The target is glutathione S-transferase.

Target sequence: MPIILGYWDIRGLAHAIRLLLEYTGAEYEEKVYHFGDAPDFDRSQWLDVKFSLGLDFPNLPYLIDGEHKITQSNAILRYIARQYNLCGETEEECIRVDMLENHVMDVRLQLSRVCHNPDFEMLKIEYLEQLPGQLRLFSLFLGTWTWFAGERITYVDFLVYDVLDQNRKFDPCCLDDFSNLKDFLCRFESLSSIAAYLASERCQRPIFAKIACWGNE

Starting binder sequence: GDDASAIERMALLDRQADRLWRKLGRELYRARRELADAEDDDDDSDSPAARRLRRRIRRLEHRIYEIFLLIESGDELGGASDYAGIARFLRQ

Modelled complex:
């Protein structure tokens, strides 16, 4: 039985997971839940099954692989990554992976909250003022390494790619002072399976749902 | 214990929040249409009627955002639903 990934018809928390599945060549199917259109933004497709899928902690995204039923997007990434040796090998690599997994989630939530808040236009200004500082920390952490954990690609490169790509879409010039981050994005996008996926119809989804103030197209 | 009843209570709160969510969305879109009509019929977009509609729209937008944080923090933002907060919000 193929892996089943369940999520909304958006990138959201599933984009890094989809990129990782495509990179590994894992065979998977998607269970896609659709928001209703404005003005209702009906969520019933998910709510009707939320407590009946056998998930220990019901949420989206979820991944089902036979008897394994997993929620929490980072737990899903780690589950896939373990099967393909994409978790880091040395203590130094594991330390970097652990820090990045948690830090990237913090950064991701900051943008997401700005983009869903009805005070978006004011909050955007404040967000953009502090964005270069956050990008500098990523730039310094990458340094001259090929990948964020070091010499080898790990699942956290998929998380960092997703977040940097979201911010590049949000502010197209934000990486102008960070050449190694631009190089990282190009390097990631040049991976053959990633390049193919990014060009595919399967990849064409908005970052956020229709209710968001930005990224819903 | 009464574990099945507790899970049924959470599912009920999810459905009740969804109904209110949809109701507020319909109210918001109606108010936006009313504002557009008022601005088209009145050459002064700063009329008292238009200002009242803008205030109502802002209140609806923030109320929708408030409930979004209670439910969507579990689904779209990766957090768990805040059922105590949902119950309190529904009593308003």
């Amino acid at each position: 039985m193929p892996i089943i990934l369940g999520y909304w018809d958006i990138r959201g928390l599933a984009h890094a997971i989809r990129l990782l599945l495509e990179y590994t060549g894992a065979e998977y199917e998607e269970k896609v839940y659709h928001f209703g259109d404005a003005p209702d933004f009906d969520r019933s497709q998910w709510l009707d099954v939320k407590f009946s899928l056998g998930l220990d902690f019901p949420n989206l995204p979820y991944l089902i692989d036979g008897e394994h039923k997993i929620t929490q997007s980072n737990a899903i990434l780690r589950y896939i990554a373990r099967q393909y040796n994409l978790c880091g090998e040395t203590e130094e690599e594991c330390i970097r992976v652990d820090m990045l997994e948690n830090h990237v989630m913090d950064v991701r939530l900051q943008l997401s909250r700005v983009c869903h808040n009805p005070d978006f236009e004011m909050l955007k200004i404040e967000y953009l003022e502090q964005l270069p500082g956050q990008l500098r920390l990523f730039s310094l952490f990458l340094g001259t390494w090929t990948w964020f954990a070091g010499e080898r690609i790990t699942y956290v490169d998929f998380l960092v790619y997703d977040v940097l790509d979201q911010n590049r879409k949000f502010d197209p010039c934000c990486l102008d002072d960070f050449s190694n981050l631009k190089d990282f994005l190009c390097r990631f996008e040049s991976l053959s399976s990633i390049a193919a996926y990014l060009a595919s119809e399967r990849c064409q989804r908005p970052i956020f749902a229709k209710i968001a103030c930005w990224g819903n197209e | 214990g009464d574990d099945a009843s507790a899970i049924e209570r959470m599912a009920l709160l999810d459905r009740q929040a969804d109904r209110l969510w949809r109701k507020l969305g319909r109210e918001l879109y109606r108010a936006r249409r009313e504002l557009a009509d008022a601005e088209d019929d009145d050459d002064d977009s700063d009329s008292p009627a238009a200002r009242r509609l803008r205030r109502r729209i802002r209140r609806l937008e923030h109320r929708i955002y408030e409930i979004f944080l209670l439910i969507e923090s579990g689904d779209e933002l990766g957090g768990a639903s805040d059922y105590a907060g949902i119950a309190r919000f529904l009593r308003q």

All structures and binding effects here are model predictions, so experiments could tell a different story.

## Mutant 1: Trp21Ala/Glu76Asp

The binder carrying Trp21Ala/Glu76Asp is predicted to match its parent, the starting design, in binding the target.

Binder Trp21, on helix 1, rests against target Phe41 and Ile211 and hydrogen bonds to the backbone of Asp40 and Phe41. Alanine keeps none of this. On helix 2, the shorter Asp76 gives up target Ile10 and Ala209 for a backbone hydrogen bond with Ser112. The contacts do not explain why losing so large a ring costs so little.

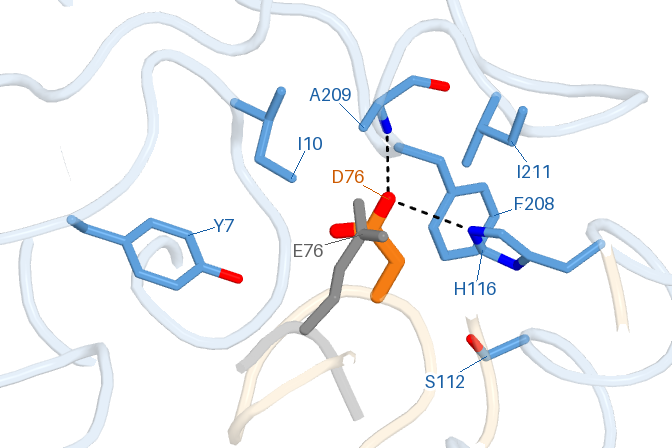
Glu76Asp near target Ile10, Ser112 and Ala209, with the old side chain in gray, the new one in orange and target residues in blue. Each close-up shows one of several predicted models, with close polar atoms joined by dashes; the text follows the consensus of the predictions, so the two can differ.

## Mutant 2: Trp21Leu/Glu72Leu

When Trp21Leu/Glu72Leu is modeled, the stability of the complex is essentially unaffected.

Leucine at binder position 21 still reaches target Phe41 and Ile211, but cannot make tryptophan's hydrogen bonds. Leu72, on helix 2, trades a salt bridge with target Arg43 for packing against Phe35, Arg43 and Ile211. Nonpolar contact may be compensating for the lost polar interactions. The parent stays.

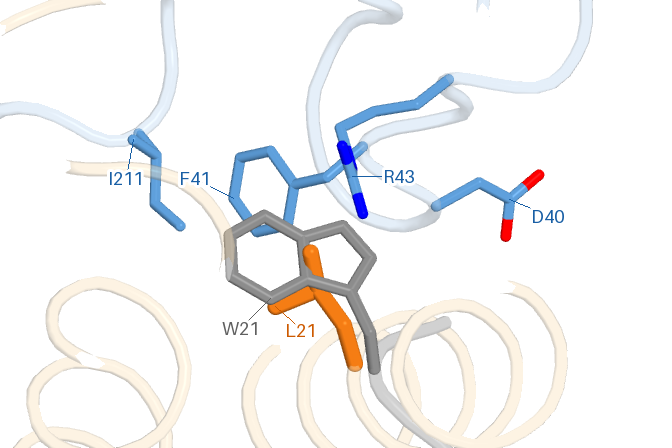
Trp21Leu beside target Asp40, Phe41, Arg43 and Ile211.

## Mutant 3: Gly25Asn/Asp75Ser

After Gly25Asn/Asp75Ser, the predicted affinity for the target is higher.

Binder Gly25, on helix 1, only grazes target Pro39, whereas asparagine reaches the backbone of Asp40 with a hydrogen bond. On helix 2, Asp75 has a salt bridge with target Arg43 and a backbone hydrogen bond to Asn59. Serine gives these up, hydrogen bonding to Tyr7 through its backbone and to Trp8, and settling against Leu60.

A small hydroxyl may suit this aromatic corner better than a carboxylate, though either mutation could account for the gain. Both are carried forward in the new parent.

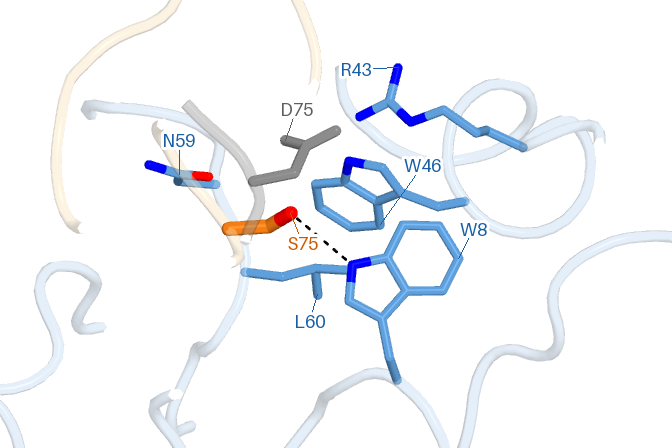
Asp75Ser among target Trp8, Arg43, Asn59 and Leu60.

## Mutant 4: Glu72Ala/Ser73Gln/Leu77Phe

Glu72Ala/Ser73Gln/Leu77Phe is probably a neutral change for predicted binding.

On helix 2, binder Leu77 contacts only target Leu109, while phenylalanine spreads along that target helix to Ser112, Arg113 and His116. Ala72 loses the salt bridge to target Arg43, and position 73 makes no lasting contact with either side chain. Gains and losses may cancel, and the mutant is set aside.

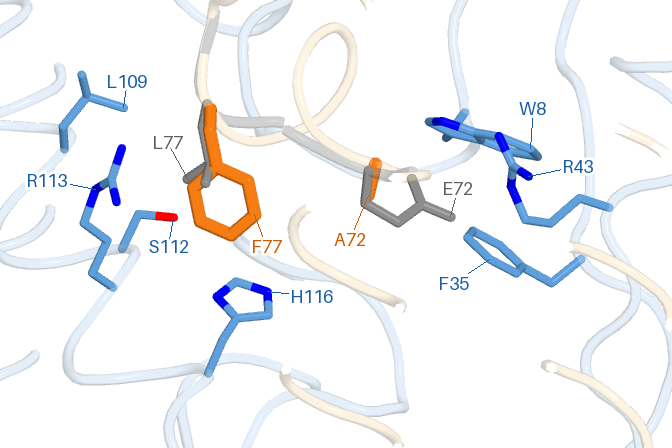
Leu77Phe and Glu72Ala with target Arg43, Leu109, Ser112, Arg113 and His116.

## Mutant 5: Asp18His/Tyr65Phe

With Asp18His/Tyr65Phe, the binder is expected to hold the target about as well as the parent does.

Binder Asp18, on helix 1, sits close to the like charge of target Asp42. Histidine removes that pairing, keeps the hydrogen bond to Arg43's backbone and adds contact with Ser44, yet brings no net gain in this combination. Binder Phe65 lies against target His116, Asn117 and Pro118 just as tyrosine does, suggesting that the ring matters more than the hydroxyl.

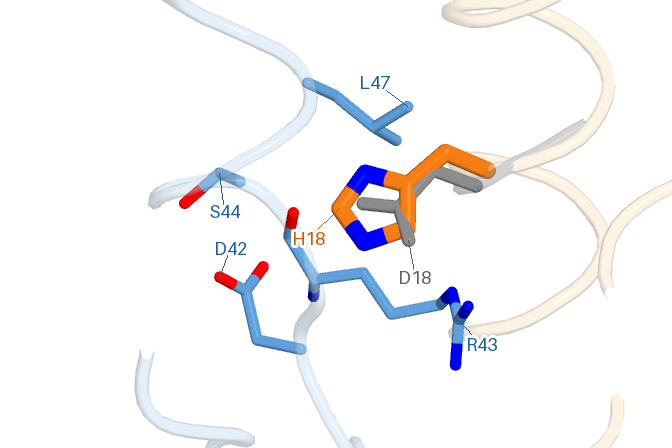
Asp18His next to target Asp42, Arg43, Ser44 and Leu47.

## Mutant 6: Phe68Gly/Leu77Lys

Modeling Phe68Gly/Leu77Lys leaves the complex about as stable as before.

Glycine removes binder Phe68's contact with target His116, and Lys77 merely brushes target Leu109, Ser112 and His116. The salt bridge from binder Glu72 to target Arg43 also disappears. These losses on helix 2 do not account for the unchanged result.

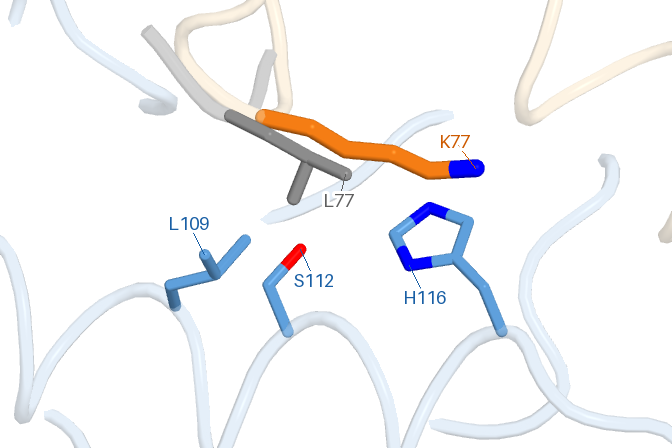
Leu77Lys facing target Leu109, Ser112 and His116.

## Mutant 7: Leu53Ile/His62Tyr/Ile71Val

After Leu53Ile/His62Tyr/Ile71Val, the computed affinity is about the same.

All three sit on binder helix 2, where position 53 has no steady contact with the target. Tyr62 preserves histidine's packing on target Pro118 and hydrogen bond to Asp119, and leans on Asp119 too. Val71 stays against target Arg43, adding a backbone hydrogen bond. Each replacement does much the same job as the original, which may explain the tie.

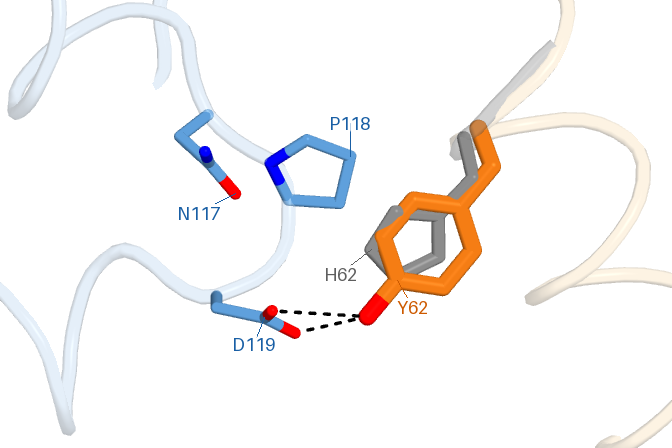
His62Tyr beside target Asn117, Pro118 and Asp119.

## Mutant 8: Asp14Asn/Phe68Val/Tyr83Trp

The model rates Asp14Asn/Phe68Val/Tyr83Trp as a much worse binder.

In the parent, target Lys50 forms a salt bridge with binder Asp14 on helix 1 and a hydrogen bond with Tyr83 on helix 3. Asn14 reduces the salt bridge to a hydrogen bond and leaves target Leu47, while Trp83 abandons the lysine for Phe51. Val68 shifts from target His116 to Ile211, and binder Asp18 loses its hold on target Asp42 and Arg43.

Since glycine was tolerated at 68, weakened pairing with Lys50 is the likelier cause, though no mutation is isolated.

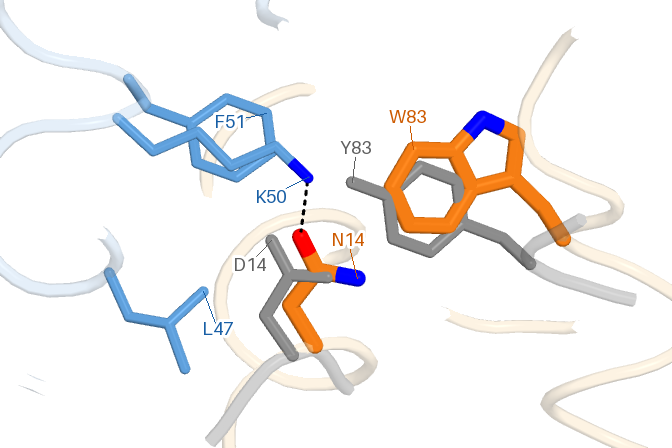
Asp14Asn and Tyr83Trp around target Leu47, Lys50 and Phe51.

## Mutant 9: Met10Ile/Asp14Thr

The binder carrying Met10Ile/Asp14Thr is predicted to underperform the parent.

Binder Ile10 keeps methionine's contact with target Phe51, and Thr14 still touches Leu47, but the salt bridge to Lys50 is gone. This again points to the charge at position 14. Two beta-branched residues may also sit less comfortably in helix 1.

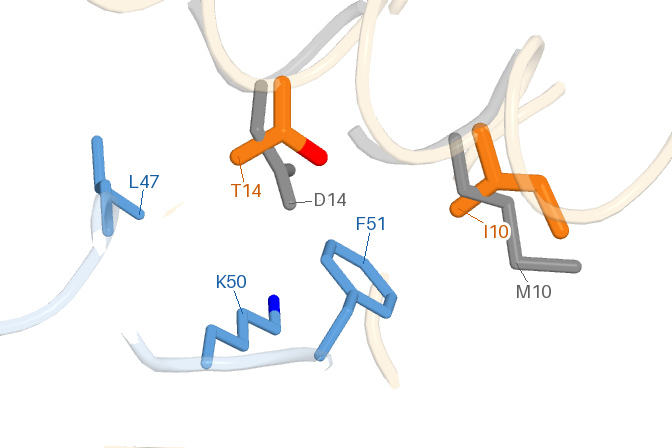
Asp14Thr and Met10Ile with target Leu47, Lys50 and Phe51.

## Mutant 10: Ala11Tyr/Asp14Trp/Leu77Phe

When Ala11Tyr/Asp14Trp/Leu77Phe is modeled, the complex is destabilized.

Binder Tyr11 meets target Phe51, as alanine does, and Phe77 again extends from Leu109 to His116. Trp14 covers target Leu47, Lys50 and Phe51, but has no charge to offer the lysine. Nearby, binder Asp18 loses contact with target Asp42 and Arg43. Extra aromatic surface apparently cannot replace the salt bridge, although crowding could also contribute. The parent keeps Asp14.

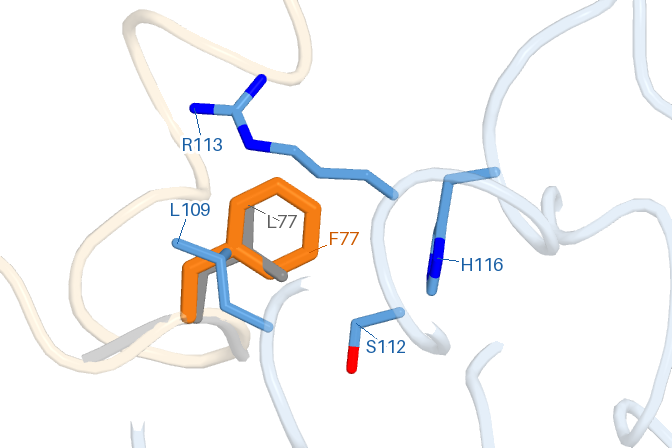
Leu77Phe against target Leu109, Ser112, Arg113 and His116.

## Mutant 11: Ile7Val/Ile71Ala/Glu76Asn

After Ile7Val/Ile71Ala/Glu76Asn, the predicted affinity is essentially unchanged.

Binder Val7, on helix 1, still reaches target Phe51, while Ala71 barely meets Arg43. In this parent, Glu76 rests on target Ile10 and hydrogen bonds to His116; asparagine only skims these and their neighbors. None of the trimmed contacts seems essential.

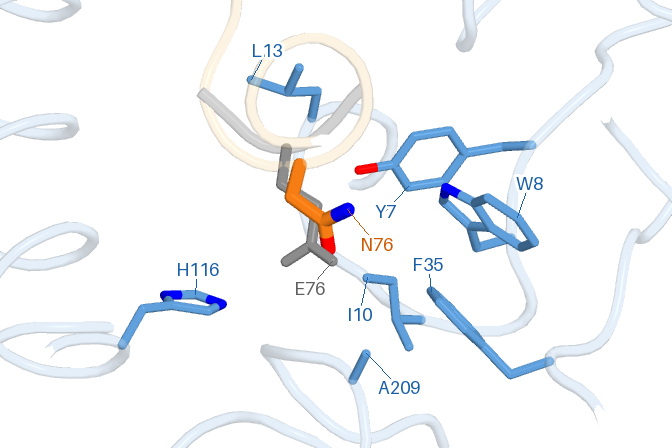
Glu76Asn near target Tyr7, Trp8, Ile10 and His116.

## Mutant 12: Ile7Val/Arg26Glu/Tyr83Ser

Ile7Val/Arg26Glu/Tyr83Ser probably makes a worse binder, according to the prediction.

Binder Val7 keeps its contact with target Phe51 and was tolerated in the previous mutant, so suspicion falls on the other two. Glu26, on helix 1, turns a salt bridge with target Asp40 into a meeting of like charges. Ser83 loses tyrosine's hydrogen bond to target Lys50. Either or both could be responsible.

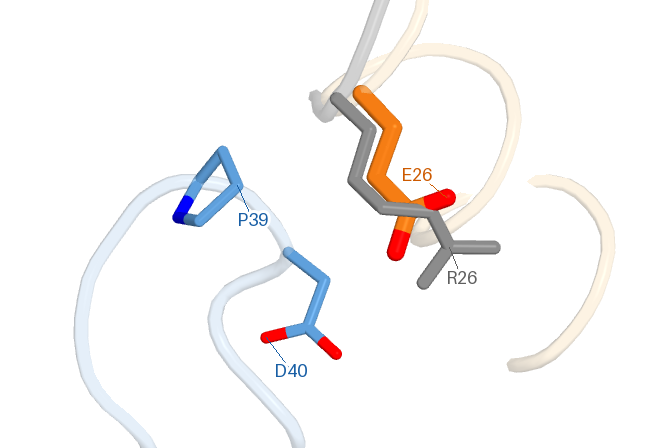
Arg26Glu beside target Pro39 and Asp40.

## Mutant 13: Arg58His/His62Arg

Carrying Arg58His/His62Arg, the binder is computed to be on a par with the parent.

Binder Arg58 forms a salt bridge with target Asp119, while His62 hydrogen bonds to it and lies against Pro118. Swapping the two leaves only glancing contacts, so this stretch of helix 2 appears to contribute little through these polar interactions.

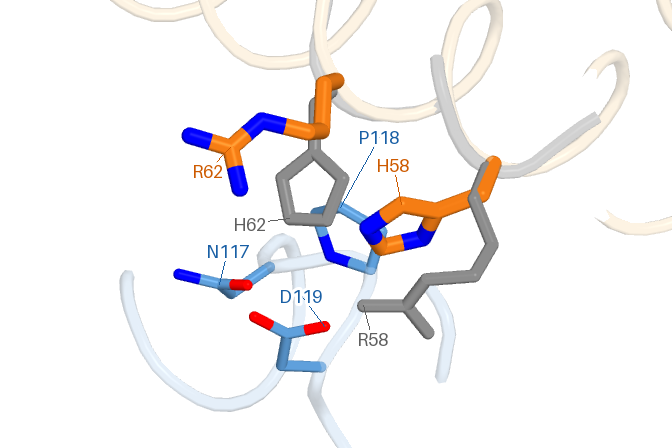
His62Arg and Arg58His near target Asn117, Pro118 and Asp119.

## Mutant 14: Asp18Asn/Glu76Ile/Leu77Phe

When Asp18Asn/Glu76Ile/Leu77Phe is modeled, the complex is stabilized.

Binder Asn18 removes the like charge next to target Asp42 and hydrogen bonds to both Asp42 and Ser44, while keeping the bond to Arg43's backbone. Ile76 gives up the hydrogen bond to target His116 and sits loosely near Tyr7, Trp8, Ile10 and Leu13. Phe77 again lies along target Leu109, Ser112, Arg113 and His116.

Histidine at 18 also removed the charge without a net gain, so the amide's new hydrogen bonds may be what counts. Phe77 brought no net gain in its earlier combinations, but the credit cannot be divided here. All three mutations pass into the new parent.

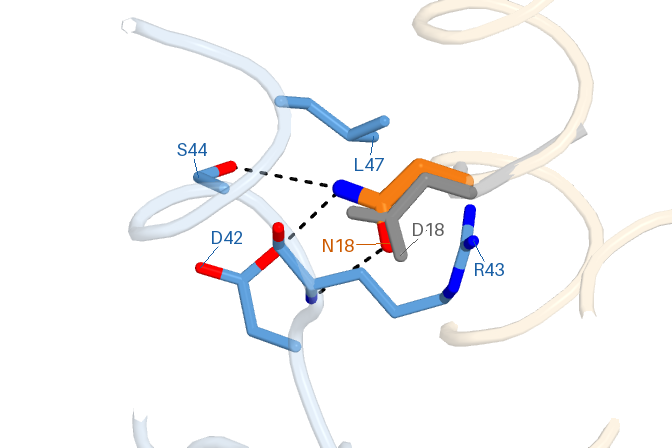
Asp18Asn among target Asp42, Arg43, Ser44 and Leu47.

## Mutant 15: Ala11Gln/Ala80Gln

After Ala11Gln/Ala80Gln, the expected affinity is about that of the new parent.

Binder Gln11 contacts target Phe51 just as alanine does, and Gln80, in the loop after helix 2, only brushes target Asn59. The longer side chains seem to find little more to hold.

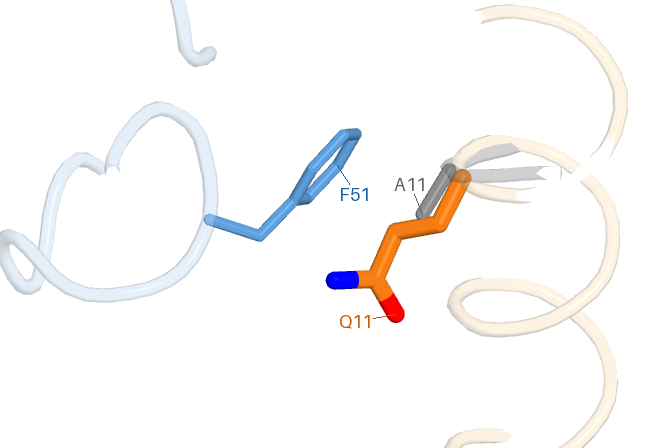
Ala11Gln against target Phe51.

## Mutant 16: Ile7Thr/Ala11Gln/Ala80Gln

Ile7Thr/Ala11Gln/Ala80Gln is probably neutral in terms of predicted binding.

This repeats the previous pair and adds threonine at binder position 7. Thr7 and Gln11 both touch target Phe51, while Gln80 makes no steady contact. The edge of this aromatic patch evidently tolerates a smaller, more polar neighbor.

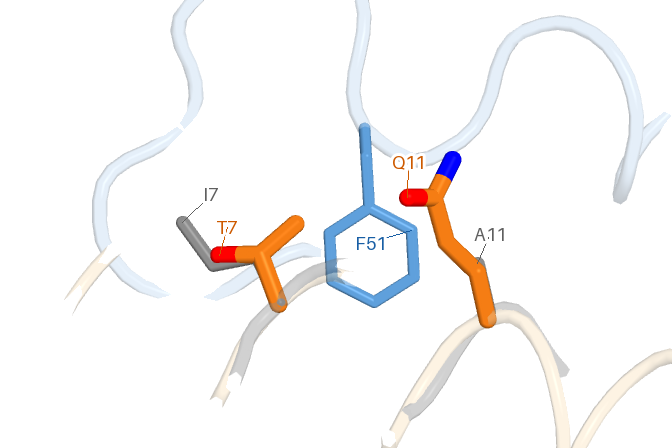
Ile7Thr and Ala11Gln beside target Phe51.

## Mutant 17: Arg30Ala/Glu72Ala/Ser81Glu

The binder carrying Arg30Ala/Glu72Ala/Ser81Glu is predicted to match the parent.

Binder position 30 has no lasting target contact before or after. Ala72 loses both the packing on target Phe35 and the salt bridge to Arg43. Glu81, in the binder's loop, turns serine's faint contact with target Lys50 into a salt bridge. One ion pair may offset the other, though Glu72 has been replaced before without a net cost.

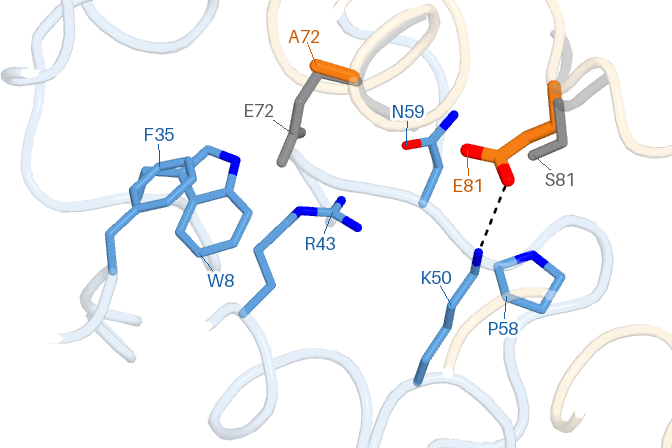
Glu72Ala and Ser81Glu with target Phe35, Arg43 and Lys50.

## Mutant 18: Arg26Tyr/Phe68Leu

With Arg26Tyr/Phe68Leu modeled, the complex is about as stable as the parent's.

Binder Tyr26 gives up the salt bridge to target Asp40 and rests on Pro39 instead. Leu68 keeps phenylalanine's contacts with target His116 and Ile211. The salt bridge at 26 thus looks dispensable, hinting that mutant 12 suffered from charge repulsion or from losing Tyr83. The parent stays.

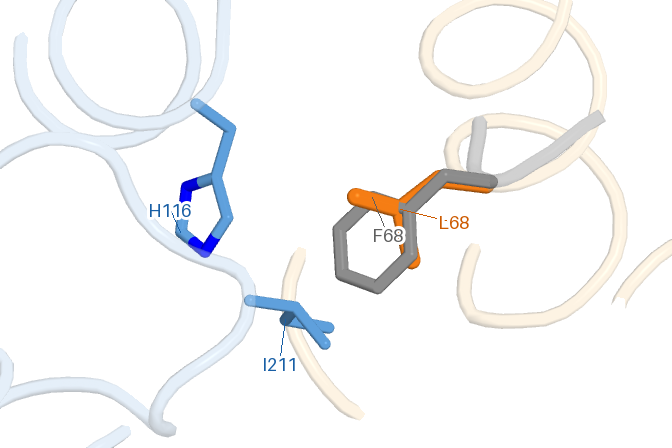
Phe68Leu with target His116 and Ile211.

## The resulting design

The best design overall is mutant 14, which carries Asp18Asn/Gly25Asn/Asp75Ser/Glu76Ile/Leu77Phe. It is predicted to bind better than the starting design, with a confidently modeled interface.

Final sequence: GDDASAIERMALLDRQANRLWRKLNRELYRARRELADAEDDDDDSDSPAARRLRRRIRRLEHRIYEIFLLIESGSIFGGASDYAGIARFLRQ

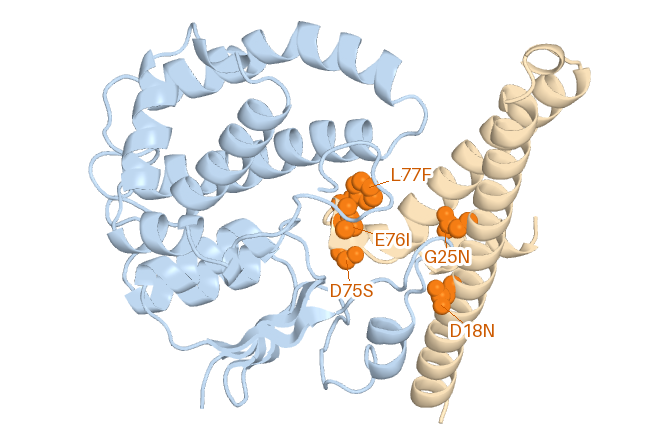
The final complex, with the target in pale blue, the binder in pale orange and side chains that differ from the start as orange spheres.

## What this target wants

The predictions favor keeping both partners of target Lys50: an acid at binder position 14 and the hydroxyl of Tyr83. Every mutant that replaced either fared worse, though always alongside other mutations.

Along the target's Asp40 to Ser44 stretch, they favor neutral amides at binder positions 18 and 25. Asn18 supplies hydrogen bonds, while Asn25 ends up against target Phe41. On helix 2, the favored combination is a small hydroxyl at 75 for target Trp8, a nonpolar residue at 76, and an aromatic ring at 77 along target Leu109 to His116. These preferences all come from grouped mutations.

Binder positions 7, 10 and 11 cover target Phe51, and the ring at 65 lies against His116 to Pro118. Positions 21, 58, 62, 68, 71 and 72 make contacts but tolerate substitution in the model. The predictions argue against trading Asp14's charge for polarity or bulk, and suggest avoiding acids at binder positions 18 and 26, where they face target Asp42 and Asp40.